# Design review: an antibody Fv against a PC4 C-terminal domain protein

The target is transcriptional coactivator p15 (PC4) C-terminal domain-containing protein.

Target sequence: MPEFTFEIEEKLLVLSENDKGWTKELNRVSFNGAPAKYDIRSWSPDHTKMGKGITLTNDEFQIMVDAFSNKK

Starting Fv, numbered sequentially along each chain: VH: QVQLVQSGAEVKKPGASVKVSCKASGYTFTLYRMHWVRQAPGQGLEWMGYIITHNGKAKYNEKFKGKATMTSDTSASTAYMELSSLRSDDTAVYYCARRSLLRLALAYWGQGTTVTVSS VL: DIVMTQSPSTLSASVGDRVTITCKASQSISKDLAWYQQKPGKAPKLLISDASKLQSGVPSRFSGSGSGTEFTLTISSLQPDDFATYFCQQYDEEPYTFGQGTKLEIK

The two are predicted to dock like this:
Amino acid sequence: MPEFTFEIEEKLLVLSENDKGWTKELNRVSFNGAPAKYDIRSWSPDHTKMGKGITLTNDEFQIMVDAFSNKK
Amino acid sequence: QVQLVQSGAEVKKPGASVKVSCKASGYTFTLYRMHWVRQAPGQGLEWMGYIITHNGKAKYNEKFKGKATMTSDTSASTAYMELSSLRSDDTAVYYCARRSLLRLALAYWGQGTTVTVSS
Amino acid sequence: DIVMTQSPSTLSASVGDRVTITCKASQSISKDLAWYQQKPGKAPKLLISDASKLQSGVPSRFSGSGSGTEFTLTISSLQPDDFATYFCQQYDEEPYTFGQGTKLEIK
Repeated sequence: MPEFTFEIEEKLLVLSENDKGWTKELNRVSFNGAPAKYDIRSWSPDHTKMGKGITLTNDEFQIMVDAFSNKK
Repeated sequence: QVQLVQSGAEVKKPGASVKVSCKASGYTFTLYRMHWVRQAPGQGLEWMGYIITHNGKAKYNEKFKGKATMTSDTSASTAYMELSSLRSDDTAVYYCARRSLLRLALAYWGQGTTVTVSS
Repeated sequence: DIVMTQSPSTLSASVGDRVTITCKASQSISKDLAWYQQKPGKAPKLLISDASKLQSGVPSRFSGSGSGTEFTLTISSLQPDDFATYFCQQYDEEPYTFGQGTKLEIK
């Protein structure tokens, strides 16, 4: 894999948008052809440029979701 | 409320093709992949693949490559699955399905489309 | 492909019984497992996601447990409405395979 690639497979949530049209989003993203993971990241308006962000495995995302779901 | 409404039952002869539709409502169609699942008579469920609705790229279970073609029409909020070169063992109910917001499990299902292939 | 094996294939039980259906994965799938109920002529209905998380509107007599390779669906007190076929599905890696199903017959 000599060249970095990405594909947004699901655009689950838009969390915020700044005054330049960049969004923070929760998506499922495939990096370099790998199986998609959860990704919280800033994106350019046309989604061609990635800003700062972090990926979560399915397990990591489930831990986060479960922690809030278990708060009754 | 998320709804997935599929096209009606089809009866086809061997060698023909069929295109099943799945119209989505109650959510933004382009945000989620659309999955397809088949069930032959008296049989279990088989995951066929999904389409990434915003860009039209599909991912197939290897078993169905060459048989199924998945497409979408974002302006109509509709996913399609075409089955080609039909054989009698393509007789099945075909479902479209979508994940929930927070979990990958398939929370929303179409009512199913029965495709019968008979000579 | 990850093979999902359910047991038993058919289960007969009486109203009020506690029943358990098991699903075994051919490799670890963490907790990436769903349970579905399907009645004749109807689409599957999601009962449990992420191995143990009950879907909204599903009666509390349904519960799921497990992680890794072994998972169970339990109905604590069987009701007449629970006559159906039950499927597990893994979504840890593609293809997202289903178990072969367990037909629950109520005496």

All structures here are computer models, and the binding effects are predicted from them rather than measured.

## VL CDR-L2 and the target helix

The first mutant, VL D50E, has sharply reduced predicted engagement relative to the reference, meaning the best design so far, here the starting Fv. VL D50 sits in CDR-L2 and rests against Q62 on a target helix. Glutamate keeps the charge but reaches one carbon further, which may be more than the space allows. The mutant cannot be placed reliably on the target, so crowding is only an inference. The aspartate stays.

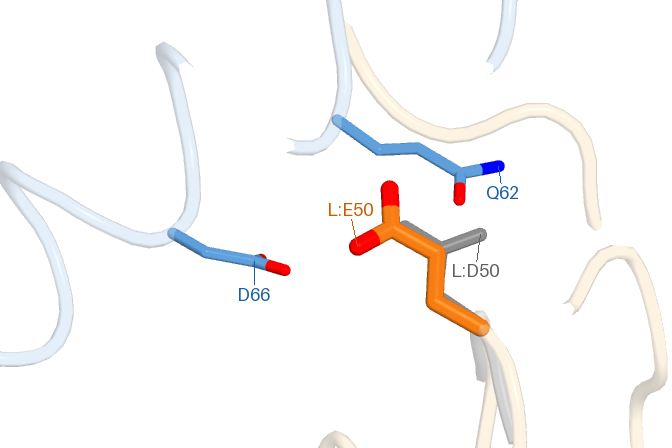
VL D50E laid onto the earlier design's pose near target Q62 and D66, with the old side chain gray, the new one orange and target residues blue. Each close-up shows one of several predicted models, with close polar atoms joined by dashes; some don't hold up in repeat predictions, and the text doesn't count them.

## VH CDR-H1 and CDR-H3 along the target strand

Taken on its own, VH L31A appears to favor binding in the model. This CDR-H1 residue makes a backbone-to-backbone hydrogen bond with target K11 and lies against it, and alanine preserves both contacts. Elsewhere, VH L102 gains contact with target F61, while VH R33 loses its salt bridge to target E10, VH Y50 its hydrogen bond to target E9, and VH H54 its contact with target K11.

These shifts do not readily explain the gain, though they suggest that the leucine's bulk is unnecessary. The swap is carried forward, and this mutant becomes the reference.

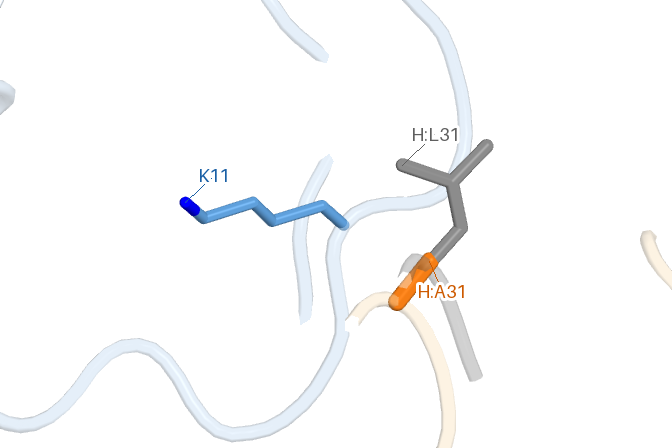
VH L31A beside target K11.

When VH Y32R is introduced, the complex is predicted to be weaker. The tyrosine, also in CDR-H1, leans on target L12. Arginine keeps that contact and adds a salt bridge to target E10, but VH R33 loses its backbone hydrogen bond to that glutamate, and VH R99 no longer lies against target E10 and L12. The new charge pair probably costs more in disturbed neighbors than it returns. The reference keeps its tyrosine.

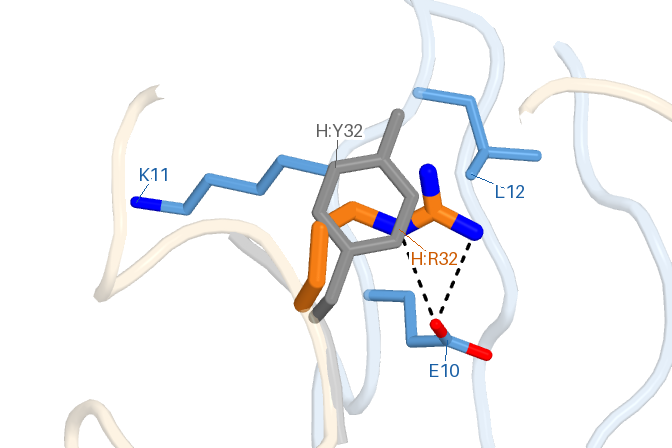
VH Y32R with target E10, K11 and L12.

The VH R99F mutant's predicted affinity falls steeply. In the reference, this CDR-H3 arginine forms a salt bridge with target E10 and a hydrogen bond with target Y38, and it fits against both and against target L12. Phenylalanine would relieve the like-charge approach to target R28, but it can make neither polar bond. No dependable model of the complex emerges, and those missing bonds are the likely cause. The swap is dropped.

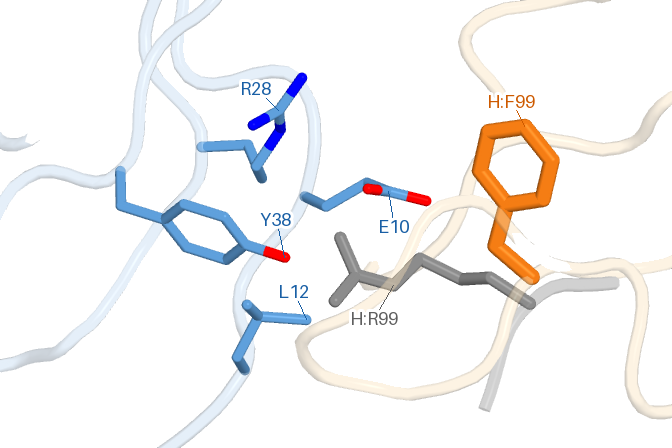
VH R99F overlaid on the earlier design's pose, among target E10, L12, R28 and Y38.

## VL CDR-L2 and VH CDR-H3 at target Q62 and R28

The predicted effect of VL D50S on target engagement is a large reduction. Serine removes the charge and shortens the side chain that lies against target Q62, and the bound arrangement becomes uncertain. Since the longer glutamate also fares badly, this position may be sensitive to size in both directions, although lost charge could contribute here. VL D50 is retained.

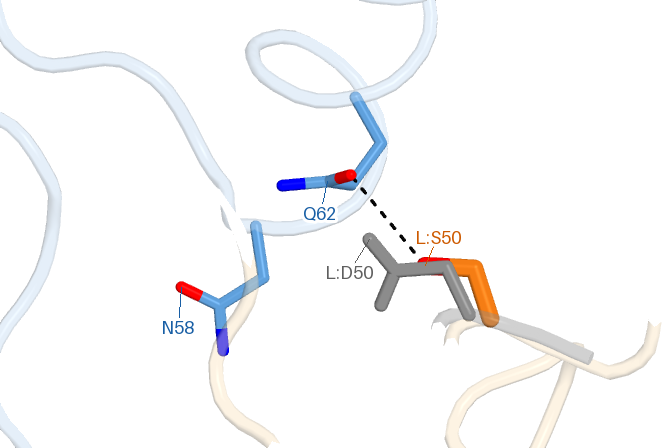
VL D50S near target N58 and Q62.

By itself, VH L104V is predicted to disfavor binding strongly. This CDR-H3 leucine lies against R28 on a target strand. Valine is still hydrophobic, but it is shorter and branches next to the backbone, so it may fail to reach the arginine or may alter the loop. The modelled complex is too uncertain to tell which, and the leucine stays.

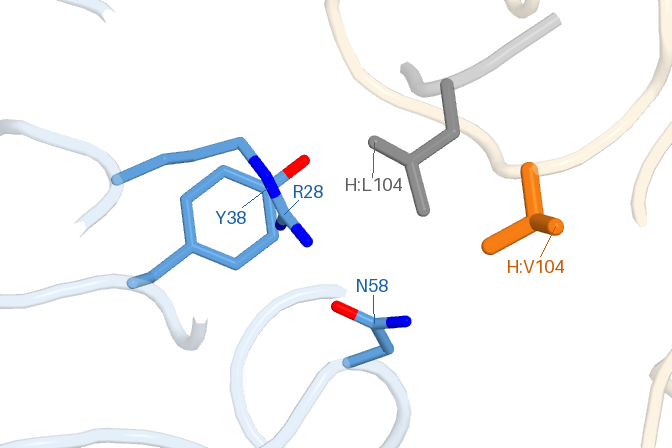
VH L104V with target R28, Y38 and N58.

With VH L104Q in place, the modelled complex is weaker, though the loss is smaller than with valine. Glutamine keeps the contact with target R28 and adds a hydrogen bond to it. VH R33 also regains its salt bridge to target E10, while VL D32 loses a hydrogen bond to target N58. A plausible reading is that glutamine has the reach valine lacks, but its amide is costlier to bury than leucine's hydrocarbon tip. The reference is unchanged.

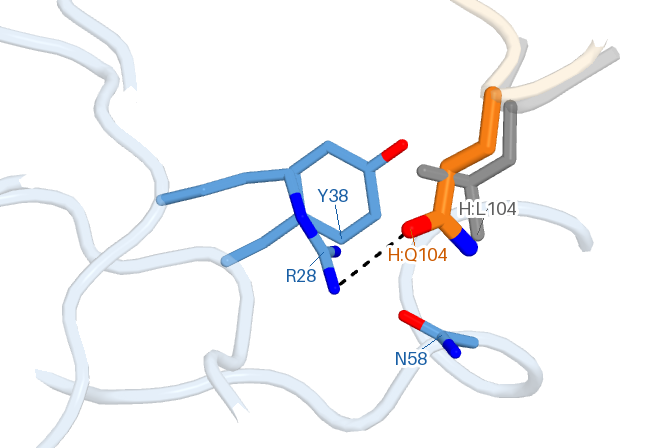
VH L104Q with target R28, Y38 and N58.

## VH CDR-H2 and CDR-H3 at target E7 and D66

The VH K57E mutant's computed affinity drops sharply. The CDR-H2 lysine forms a salt bridge with target E7, on a strand that also carries the acidic E9 and E10. Reversing the charge presumably turns attraction into repulsion, and the prediction finds no convincing way to seat the Fv. The lysine is kept.

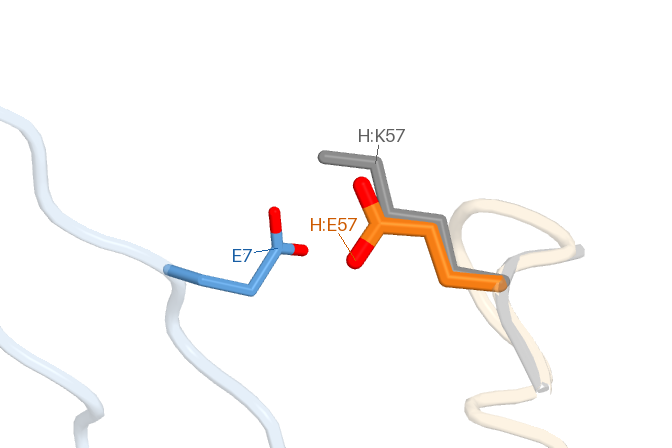
VH K57E placed on the earlier design's pose, next to target E7.

For VH R103Y, predicted engagement is far below that of the reference. This CDR-H3 arginine pairs with D66 on the target helix. Tyrosine offers bulk and a hydroxyl but no positive charge, so it cannot replace the salt bridge. With no trustworthy structure for the mutant, either the lost charge or a poorly fitting ring could be responsible. The swap is set aside.

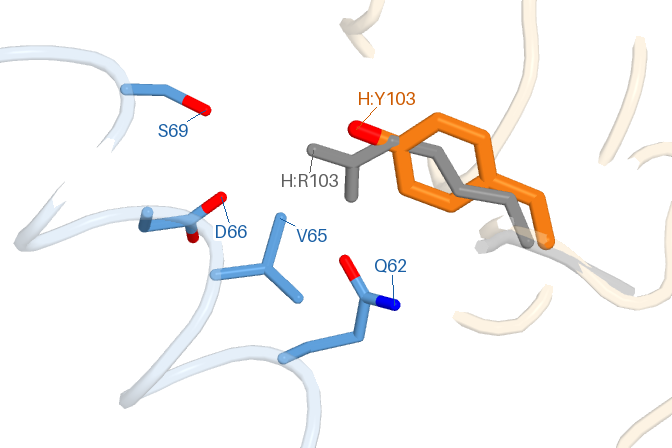
VH R103Y with target Q62, V65, D66 and S69.

Taken alone, VH R103A also appears to disfavor binding heavily in the model, and its placement is again unresolved. Alanine removes the salt bridge to target D66 without adding anything that could crowd the helix. Because a small and a large neutral residue both fare so poorly, the arginine's charge and reach are probably what matter. VH R103 stays.

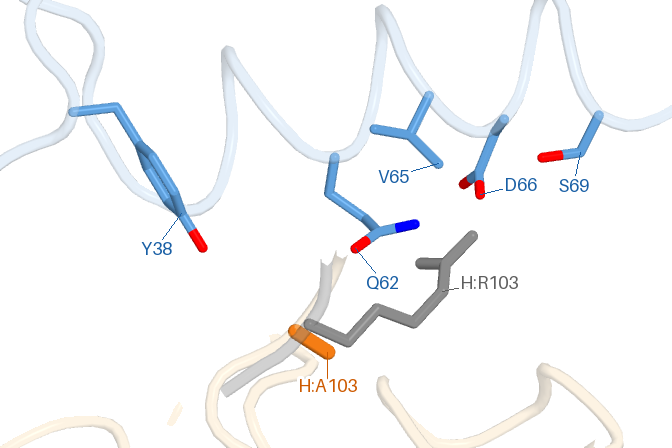
VH R103A with target Y38, Q62, V65, D66 and S69.

When VH N55D is introduced, the complex is expected to be much weaker. The CDR-H2 asparagine hydrogen-bonds to target E7. Aspartate has nearly the same shape, but it lacks the amide donor and would set one negative charge against another. No reliable geometry is available to confirm this, but together with VH K57E it suggests that acids suit this part of the loop poorly. The asparagine is retained.

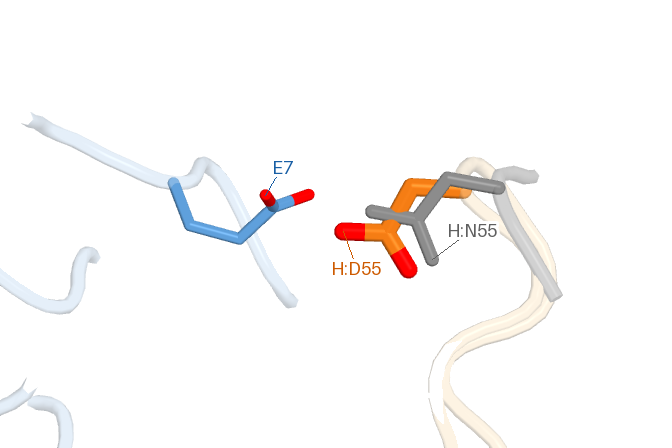
VH N55D superposed on the earlier design's pose, beside target E7.

## The leucines of VH CDR-H3

The VH L102P mutant's predicted affinity decreases greatly. In the reference, the leucine makes a hydrophobic contact with F61 on the target helix. Proline shortens the side chain, removes the backbone amide hydrogen and restricts the loop's conformation. The model yields no credible complex, so lost contact cannot be separated from a distorted loop. The swap is not kept.

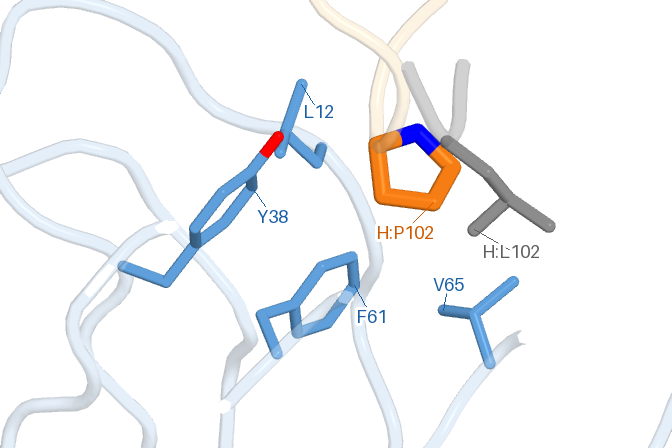
VH L102P laid onto the earlier design's pose, with target L12, Y38, F61 and V65.

The computed effect of VH L104P on engagement is a severe reduction, with no well-defined binding arrangement. Proline is unlikely to reproduce the leucine's contact with target R28, and it may also bend CDR-H3. At this position the compact valine and proline both fare worse than the longer glutamine, which supports the idea that reach matters. The leucine remains.

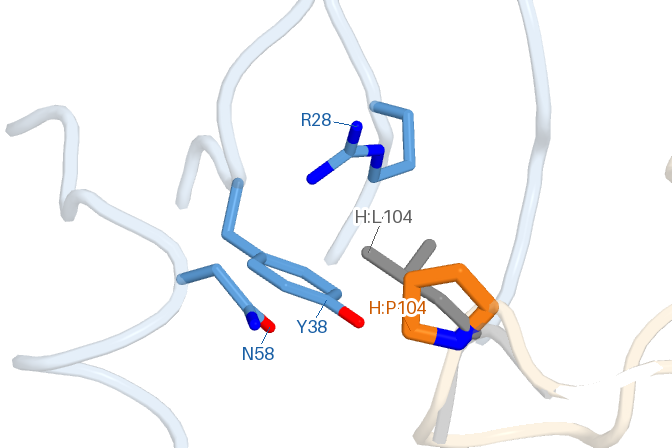
VH L104P overlaid on the earlier design's pose, with target R28, Y38 and N58.

On its own, VH L101F is predicted to favor binding. The leucine touches target L12 and L13, a hydrophobic stretch of the strand, whereas the phenylalanine in this model touches only target L12. The contacts therefore do not account for the gain, although a broad, rigid ring may cover that nonpolar surface more effectively. The swap joins VH L31A in the new reference.

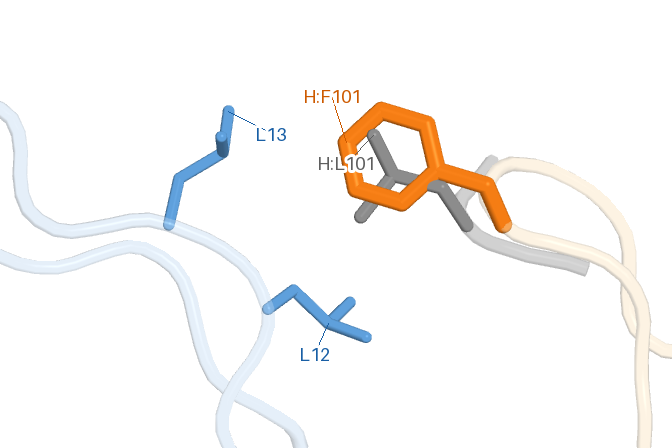
VH L101F beside target L12 and L13.

## VH CDR-H1 and CDR-H2 around target E9

When VH R33V is introduced, the modelled complex is tighter. The CDR-H1 arginine forms salt bridges with target E9 and E10 in the reference, but it also sits near the positive target R28. Valine gives up the bridges and that like-charge approach, while still lying against both glutamates and keeping the backbone hydrogen bond to target E10.

The neighbors adjust as well. VH K59 takes up a salt bridge with target E9, and VH Y50 settles against the same residue. VH R99 is no longer close to target R28, though it loses its snug fit against target E10 and Y38. Less crowding of positive charge, with a substitute partner for target E9, probably outweighs the losses. This mutant becomes the reference.

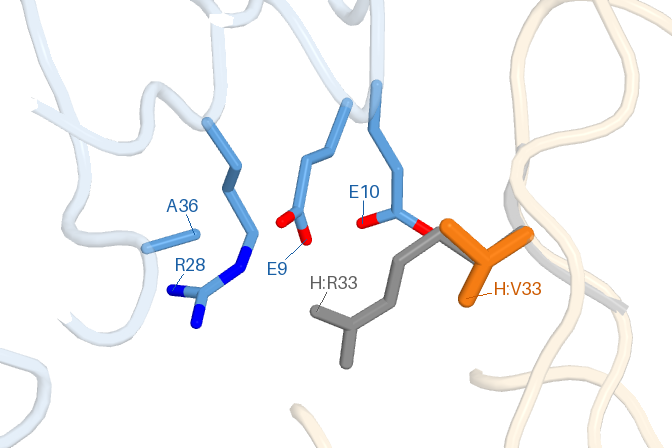
VH R33V with target E9, E10, R28 and A36.

The VH I52A mutant's predicted affinity decreases. The CDR-H2 isoleucine spans target E7 and E9, while alanine reaches only the latter. VH H54 trades its hydrogen bond to the backbone of target I8 for simple contact. VH K57 now rests on target E7, and VH K59 gains a hydrogen bond to the backbone of target A34, but these do not seem to compensate. Isoleucine probably fills space and helps position its neighbors, and it stays.

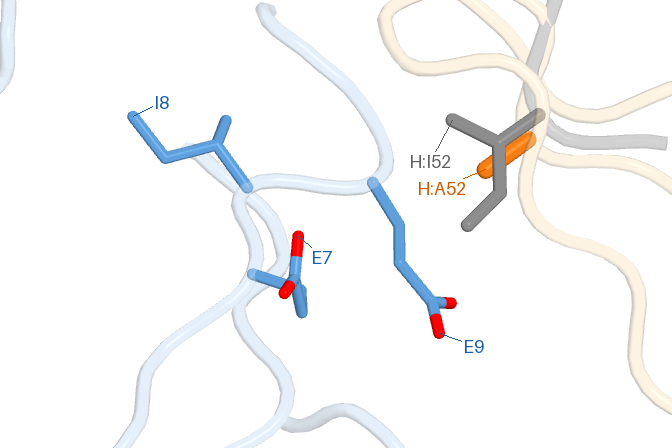
VH I52A with target E7, I8 and E9.

## VL CDR-L1 and CDR-L2 along the target helix

With VL S30G, predicted engagement is comparable to that of the reference. The CDR-L1 serine hydrogen-bonds to target D59, which glycine only grazes, and VH L102 also loses contact with target V65. The serine's bond seems to be worth little, perhaps because water can satisfy the aspartate about as well. The swap brings no advantage and is not carried forward.

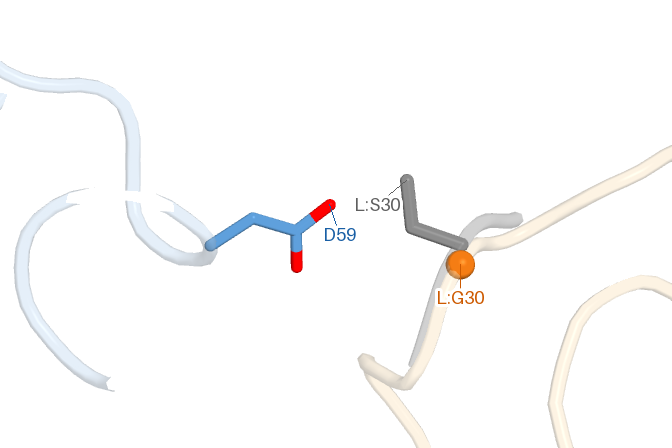
VL S30G beside target D59.

Taken on its own, VL D50T appears binding-neutral in the model. In the current reference, the aspartate hydrogen-bonds to target N58 and lies against target Q62. Threonine keeps the latter contact and moves its hydrogen bond to target Q62. VL D32 also loses its bond to target N58, and VH R99 again approaches target R28.

Negative charge thus seems dispensable here. Given the large losses with glutamate and serine, the position probably needs a polar side chain of about aspartate's volume. The reference keeps VL D50.

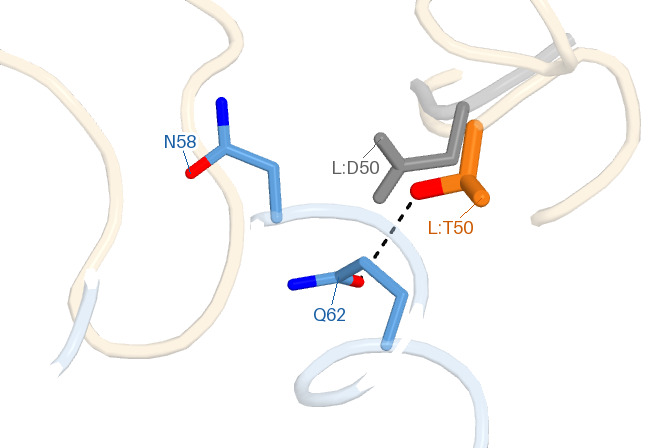
VL D50T with target N58 and Q62.

## The whole interface

The best design overall carries VH L31A, R33V and L101F, with VL unchanged. It is predicted to bind far better than the starting Fv, and its interface is modelled with moderate confidence.

Final Fv: VH: QVQLVQSGAEVKKPGASVKVSCKASGYTFTAYVMHWVRQAPGQGLEWMGYIITHNGKAKYNEKFKGKATMTSDTSASTAYMELSSLRSDDTAVYYCARRSFLRLALAYWGQGTTVTVSS VL: DIVMTQSPSTLSASVGDRVTITCKASQSISKDLAWYQQKPGKAPKLLISDASKLQSGVPSRFSGSGSGTEFTLTISSLQPDDFATYFCQQYDEEPYTFGQGTKLEIK

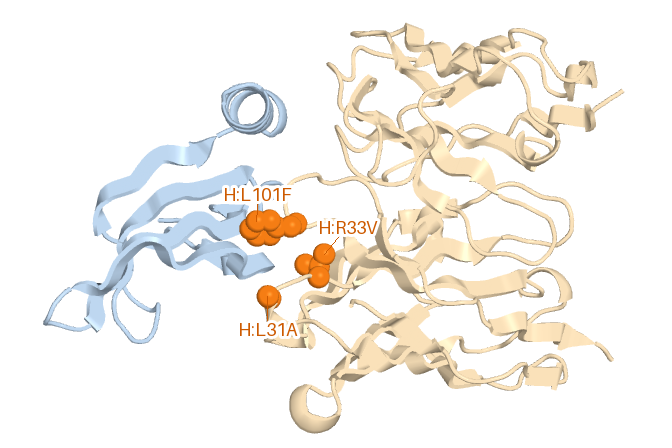
The whole final complex, with the target pale blue, the binder pale orange and the side chains that differ from the start as orange spheres.

Along the target's acidic strand, the predictions favor well-placed positive charges and hydrogen-bond donors: VH K57 and N55 for target E7, and VH R99 for target E10 and Y38. VH K59 pairs with target E9, though no mutant tests it. At VH 31 and 33, where the hydrogen bonds involve backbone, small nonpolar residues are preferred. VH 32 does better with tyrosine than arginine, and VH 52 with isoleucine's bulk than with alanine.

In CDR-H3, the models favor an aromatic ring at VH 101 beside target L12 and L13, leucine at VH 102 against target F61 and V65, and leucine at VH 104 against target R28. On the helix, they favor arginine at VH 103 for target D66 and a modestly sized polar residue, aspartate or threonine, at VL 50. VL 30 accepts serine or glycine.

The predictions argue against acids facing target E7, neutral replacements for VH R99 or R103, proline at VH 102 or 104, and shorter side chains at VH 52 or 104. They also caution against arginine at VH 32 or 33, where a salt bridge appears not to repay disturbed neighbors or a nearby like charge.